# An antibody Fv against a helical face of ribosomal protein bL12

The binder covered a mostly helical surface of bacterial large ribosomal subunit protein bL12. Lysines and an arginine stood among aliphatic side chains there, and a short, glycine-rich loop joined the main helical stretches. The structures and the effects on binding were all predicted by computer, and none was measured.

Target sequence: MSKEDILEAIASMSVMEVVELIEAMEEKFGVTAAAAVAAAPAAGGDAGAAAEEQTEFDLVLTSFGEKKVAVIKAVRGMTGQGLKEAKESVESAPTTLKEGLSKDEAEELKKQLEEAGATVEVK

Starting Fv: VH: QVQLVQSGAEVKKPGASVKVSCKASGYTFTSELIHWVRQAPGQGLEWMGYILAPDGNAKYNEKFRGKATMTSDTSASTAYMELSSLRSDDTAVYYCAREGDDDYALGYWGQGTTVTVSS VL: DIVMTQSPSTLSASVGDRVTITCKASQDVRGDLAWYQQKPGKAPKLLISDASKLQSGVPSRFSGSGSGTEFTLTISSLQPDDFATYFCQQIEYFPETFGQGTKLEIK

This is the structural model for those sequences.
Amino acid sequence: MSKEDILEAIASMSVMEVVELIEAMEEKFGVTAAAAVAAAPAAGGDAGAAAEEQTEFDLVLTSFGEKKVAVIKAVRGMTGQGLKEAKESVESAPTTLKEGLSKDEAEELKKQLEEAGATVEVK
Amino acid sequence: QVQLVQSGAEVKKPGASVKVSCKASGYTFTSELIHWVRQAPGQGLEWMGYILAPDGNAKYNEKFRGKATMTSDTSASTAYMELSSLRSDDTAVYYCAREGDDDYALGYWGQGTTVTVSS
Amino acid sequence: DIVMTQSPSTLSASVGDRVTITCKASQDVRGDLAWYQQKPGKAPKLLISDASKLQSGVPSRFSGSGSGTEFTLTISSLQPDDFATYFCQQIEYFPETFGQGTKLEIK
């Protein structure tokens, strides 16, 4: 059995199946996953610099561009703000419009604002 | 060439529900708010709220929270308003409307849907 | 809620007359005011936005003025097509609110 065959099998496993495999490996080899985790930080001082994949994103309006009314309408629709508040938000750019979004939500809202003429960042 | 075409008139009994549709054409459906406005017989206009497609971006007049539910179907370019637990005082013409091109005021209106609630 | 009070509630006038309809807001709504015309059995039609911005296709005999809490709609020379009900609307604050309407009738 090749290394590639083993990797493909693991990639097709559910989370519960992977947990069971790890337990079996610990039993067979007389080790614990805790030791492997401890060795990984020591071996790669910069391994902690490989950031965790971000799961929450903020939508930042950096500029309303040339179509301010269209941007204000879009902001009002997506935030639920009244017209006064939406105007104040857009005119105060750069400003955070929404926080704690999934990647897909943030990219969809970014697309809507860019179509209205805004410049937007997902952070 | 912006058009809003609403579903036909409805006659309902008290306690029922009704879902009014508003099919939009002539613009990018997701780029503009759809508002809902009601007018009871012989009365003035009353703002119910608005929605920006896709779903989840609705703002309600608190008077209608729990009575009205606004949704949309982006693939059909259609906004919906469902009225629940109908009473006789829900009898009205219900309009959908879109804001003007460079405007926050309601520049485009559906033809209205008459909902009549009677036993 | 911001109360929009129109006056008069009913106005009788003749073709050729200059008519003025007023709309008073219970709070400052800045310039976020619109005027609509509605004929029986028809949807409202937007005439004026931003207190004074005439909409495309609306005759120039219609004009709007005012800011803050007091606004006027003026028809400089009344035509037969102008007999209708007129509503103001404030858009500055939630919930958005309309005036109670002014019915313009032929004398």

Binder residues carry HC for the heavy chain or LC for the light chain, and residues without a prefix belong to the target. Numbering is sequential along each chain and follows no antibody scheme.

In the starting design, HC Y104 lay against V69, I72, K73, L83 and K87. Salt bridges ran from HC E32 to K73, from HC E99 to R76, and from LC D32 to K87. CDR-H2 covered R76 and G77, while CDR-L3 followed the target from Q81 to K84. Each mutant was made from the current lead, the best design up to that point, and compared with it.

## The Q81 loop and the helix around G77

The first mutant, LC F94->L, ranked worse than the starting design. The phenylalanine, in CDR-L3, had rested against Q81 and G82 in the target loop. With leucine the complex could not be placed reliably, so there were no new contacts to compare and the cause remained uncertain. The starting design stayed as the current lead.

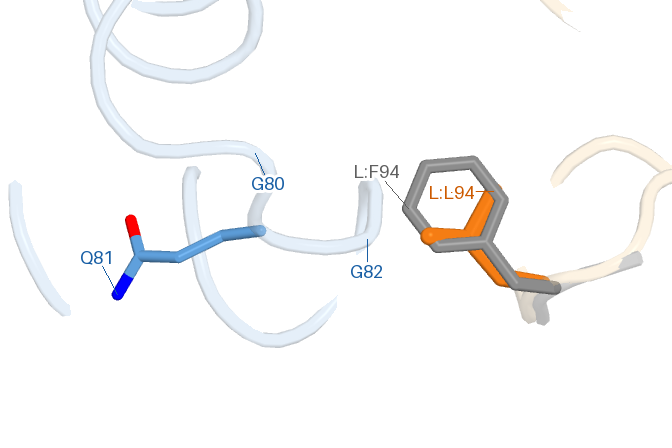
LC F94->L is laid onto the earlier design's pose beside G80, Q81 and G82, with the old side chain in gray, the new one in orange and target residues in blue. These views use one predicted model apiece and draw its polar contacts as dashes; a bond that most other predictions lack is treated as absent in the text.

HC L52->W and HC D103->G, made together, ranked better, and both were carried forward. In CDR-H2 the leucine had reached only G77, whereas the tryptophan covered A74 as well. Alanine and glycine leave a shallow area on a helix, which a broad indole ring could plausibly fill. HC 103, in CDR-H3, hydrogen-bonded to K73 through its backbone, and glycine preserved that bond. Elsewhere, HC P54 came against Q112 and LC E96 formed a salt bridge with R76. This mutant alone could not show which substitution was responsible.

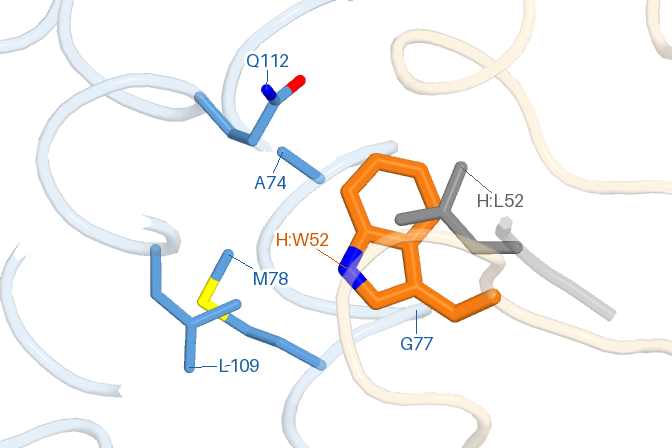
HC L52->W is shown with target residues A74, G77, M78, L109 and Q112.

Combining HC E32->H with HC W52->S gave a mutant that ranked far worse. It exchanged the CDR-H1 acid that had paired with K73 for a mostly neutral side chain, and it removed the ring over A74 and G77. No dependable model of the complex emerged. Either loss might have accounted for the drop, and neither substitution was kept.

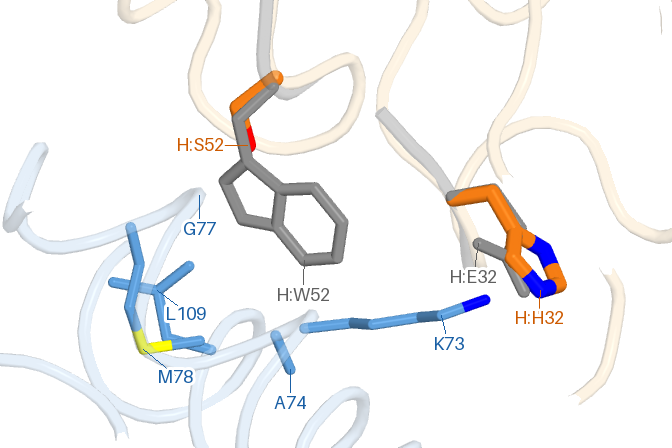
HC W52->S and HC E32->H are laid onto the earlier design's pose near K73, A74, G77, M78 and L109.

The reversion HC W52->L ranked far worse than the current lead. The binder's position on the target became uncertain, leaving the leucine's contacts unknown. Because HC G103 remained, this comparison isolated position 52 and showed that the glycine could not sustain the gain without the tryptophan. The ring's wider coverage of the helix was the likely reason, and HC W52 stayed.

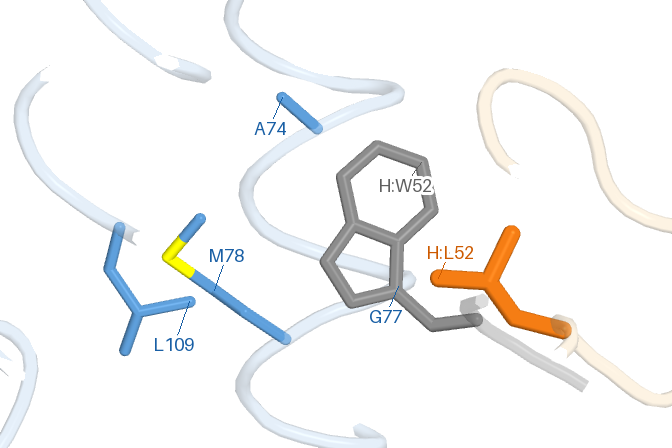
HC W52->L appears beside target residues A74, G77, M78 and L109.

## The backbone at K84 and the heavy-chain aromatics

With LC E92->S the design ranked better, and this mutant became the current lead. The glutamate in CDR-L3 had leaned on K84 without forming a salt bridge, despite their opposite charges. With serine, the backbone of LC 92 hydrogen-bonded to the backbone of K84. The shorter side chain may have let the main chains approach each other, at little cost since there had been no ion pair to lose.

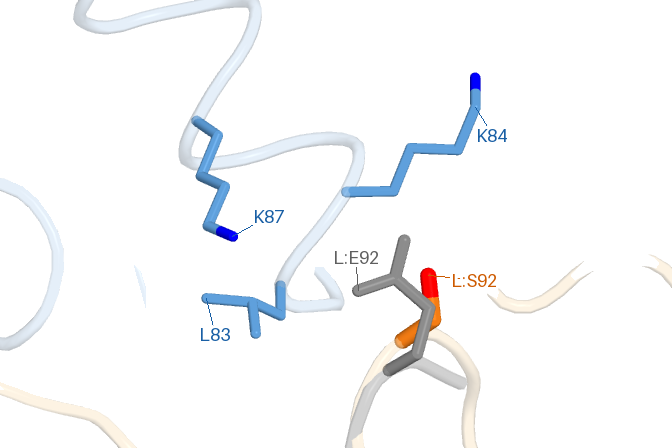
LC E92->S is drawn with target residues L83, K84 and K87.

Made on its own, HC W52->S ranked far worse and was dropped. In the current lead the tryptophan covered A74 and G77 and also hydrogen-bonded to Q112, whereas serine only grazed G77. Its hydroxyl could form hydrogen bonds in principle, but the side chain was probably too short to replace the indole in either role. Taken with the leucine result, this pointed to a need for size and reach at this position.

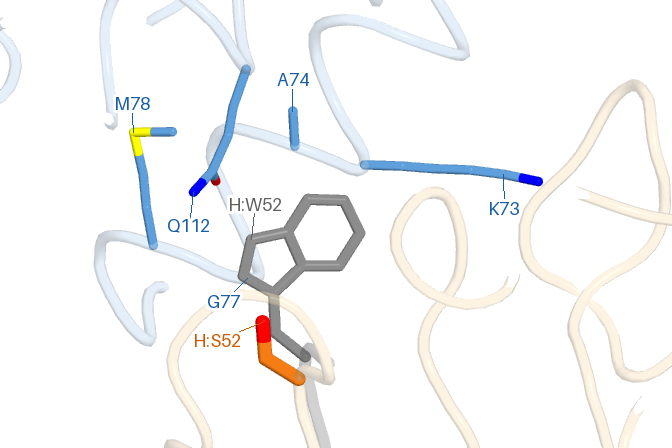
HC W52->S is seen against target residues K73, A74, G77, M78 and Q112.

HC Y104->L, in CDR-H3, ranked far worse. The tyrosine had nestled among V69, I72, L83 and the side chains of K73 and K87, and the leucine mutant yielded no trustworthy binding pose. Leucine is hydrophobic, but it is also shorter and branched, so it presumably could not span this patch as a flat ring had.

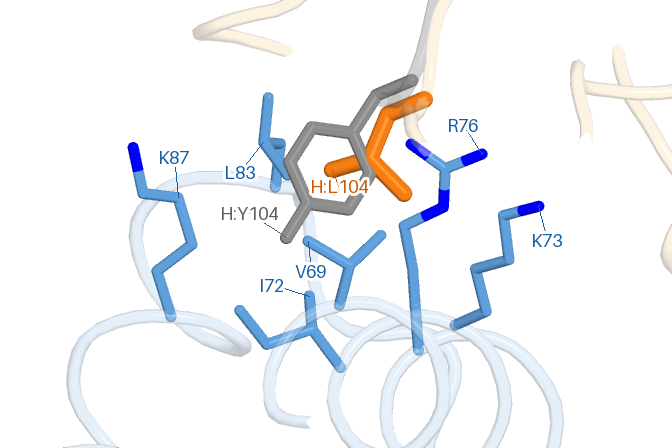
HC Y104->L is shown among target residues V69, I72, K73, R76, L83 and K87.

The ranking was about the same after HC Y104->F. Phenylalanine met V69, I72, K73, L83 and K87 just as tyrosine had. Set beside the leucine mutant, this suggested that the aromatic ring did the work and the hydroxyl added little. The current lead retained tyrosine.

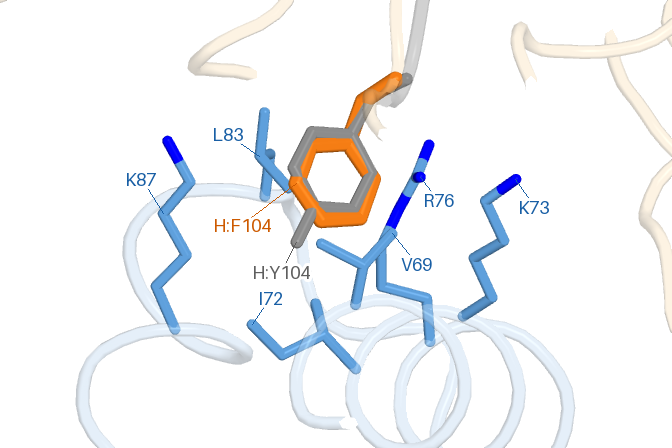
HC Y104->F is shown among target residues V69, I72, K73, R76, L83 and K87.

## CDR-L3 at Q81 and G82

The mutant carrying LC F94->Y ranked worse and was not kept. Tyrosine maintained the contacts with Q81 and G82 and added a hydrogen bond to the Q81 backbone, while HC Y50 gained one to the R76 backbone. These contacts did not explain the decline. They did show that extra hydrogen bonds in a model were no guarantee of stronger predicted binding.

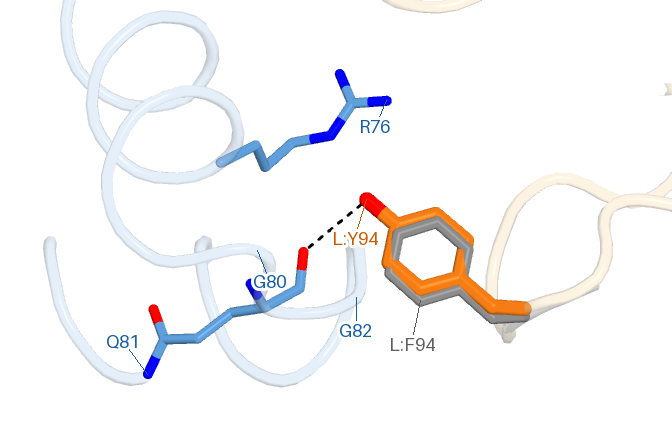
LC F94->Y appears with target residues R76, G80, Q81 and G82.

LC F94->L, now made in the current lead, ranked better and was carried forward. Leucine touched G82 but gave up the phenylalanine's contact with Q81. Nearby, LC S92 gained a backbone-to-backbone hydrogen bond with L83. HC W52 also reached K73, although HC R98 came close to that same positive charge. The smaller side chain may have allowed the binder to settle differently against the loop. Since the identical substitution had ranked worse in the starting design, any such benefit seemed to depend on one or more of HC W52, HC G103 and LC S92.

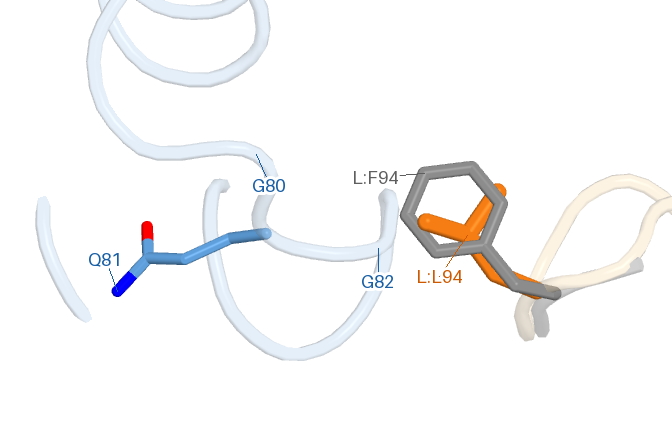
LC F94->L is drawn beside target loop residues G80, Q81 and G82.

## The rim at L109 and the charge at K73

HC D55->F left the ranking essentially unchanged. The aspartate in CDR-H2 had only brushed L109 and Q112, while phenylalanine lay against E108 and L109. HC L33 and HC Y50 picked up contacts with R76, and HC R98 no longer sat near K73. HC W52 gained M78 but lost both its contact with K73 and its hydrogen bond to Q112. The gains and losses may have cancelled, and the aspartate was retained.

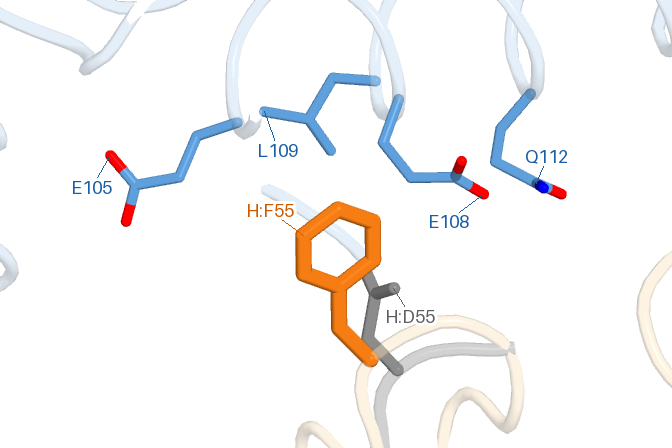
HC D55->F is shown with target residues E105, E108, L109 and Q112.

The charge reversal HC E32->R ranked far worse. Glutamate had both lain along K73 and formed a salt bridge with it. Arginine still touched the lysine but set one positive charge against another. HC W52 also lost its contact with K73, while HC L33 met R76 and HC R98 was no longer close to K73. Replacing attraction with repulsion was the most likely cause of the drop, and HC E32 stayed.

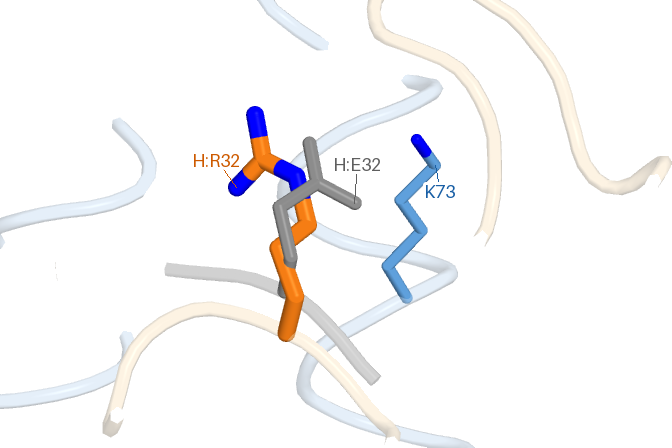
HC E32->R is seen next to target residue K73.

## Around L83, K84 and R76

LC I91->L ranked about level with the current lead. Both isomers rested on L83 from CDR-L3, which suggested that this nonpolar contact was insensitive to where the side chain branched. Isoleucine was kept.

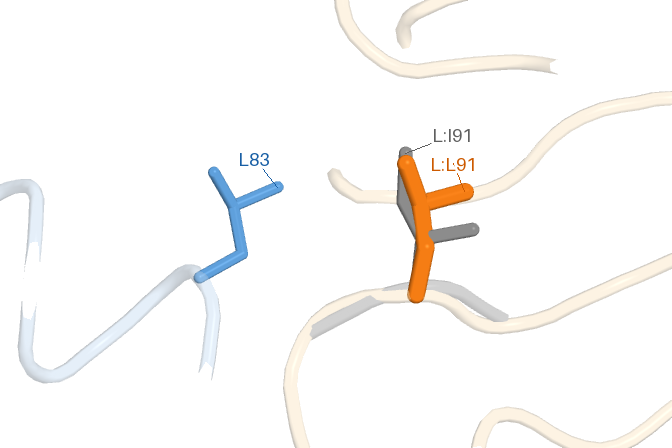
LC I91->L is drawn against target residue L83.

Together, HC Y50->D and LC R30->Y ranked about the same as the current lead, and neither was adopted. HC Y50, in CDR-H2, had hydrogen-bonded to the Q81 backbone, whereas aspartate found no lasting partner on the target. LC R30, in CDR-L1, had formed a salt bridge with E88 while lying against the like-charged K84. Tyrosine kept the K84 contact with neither the attraction nor the repulsion. In addition, HC L33 met R76, and HC K59 touched G80 and hydrogen-bonded to the R76 backbone. The substitutions could each have been neutral or could have offset one another.

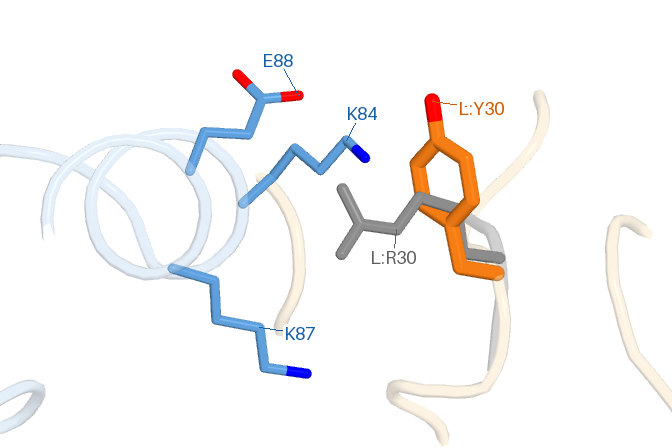
LC R30->Y appears with target residues K84, K87 and E88.

## The whole interface

The best design overall carried HC L52->W, HC D103->G, LC E92->S and LC F94->L. It ranked far better than the starting design, and its interface was predicted with confidence.

Final Fv: VH: QVQLVQSGAEVKKPGASVKVSCKASGYTFTSELIHWVRQAPGQGLEWMGYIWAPDGNAKYNEKFRGKATMTSDTSASTAYMELSSLRSDDTAVYYCAREGDDGYALGYWGQGTTVTVSS VL: DIVMTQSPSTLSASVGDRVTITCKASQDVRGDLAWYQQKPGKAPKLLISDASKLQSGVPSRFSGSGSGTEFTLTISSLQPDDFATYFCQQISYLPETFGQGTKLEIK

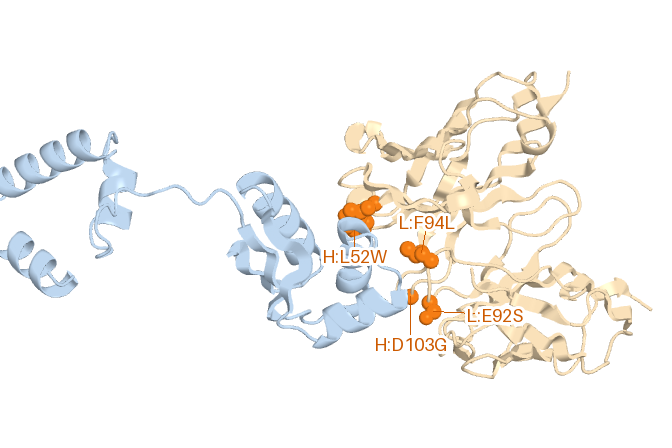
The whole final complex is shown with the target in pale blue, the binder in pale orange and the side chains that differ from the start as orange spheres.

The predictions favored a binder anchored by aromatic rings: tryptophan at HC 52 over A74 and G77, and tyrosine or phenylalanine at HC 104 against V69, I72 and L83. Around these, acids met the target's basic residues, with HC E32 at K73, HC E99 and LC E96 at R76, and LC D32 at K87. Of those acids, only HC E32 was varied.

Along CDR-L3, the predictions accepted isoleucine or leucine at LC 91 and preferred serine to glutamate at LC 92, where the contact ran through the backbone. They favored leucine at LC 94 only once the other retained substitutions were present. Glycine sufficed for the backbone contact at HC 103, though no benefit of its own was established. The choices they disfavored were leucine or serine at HC 52, leucine at HC 104, tyrosine at LC 94, and a positive charge at HC 32 facing K73.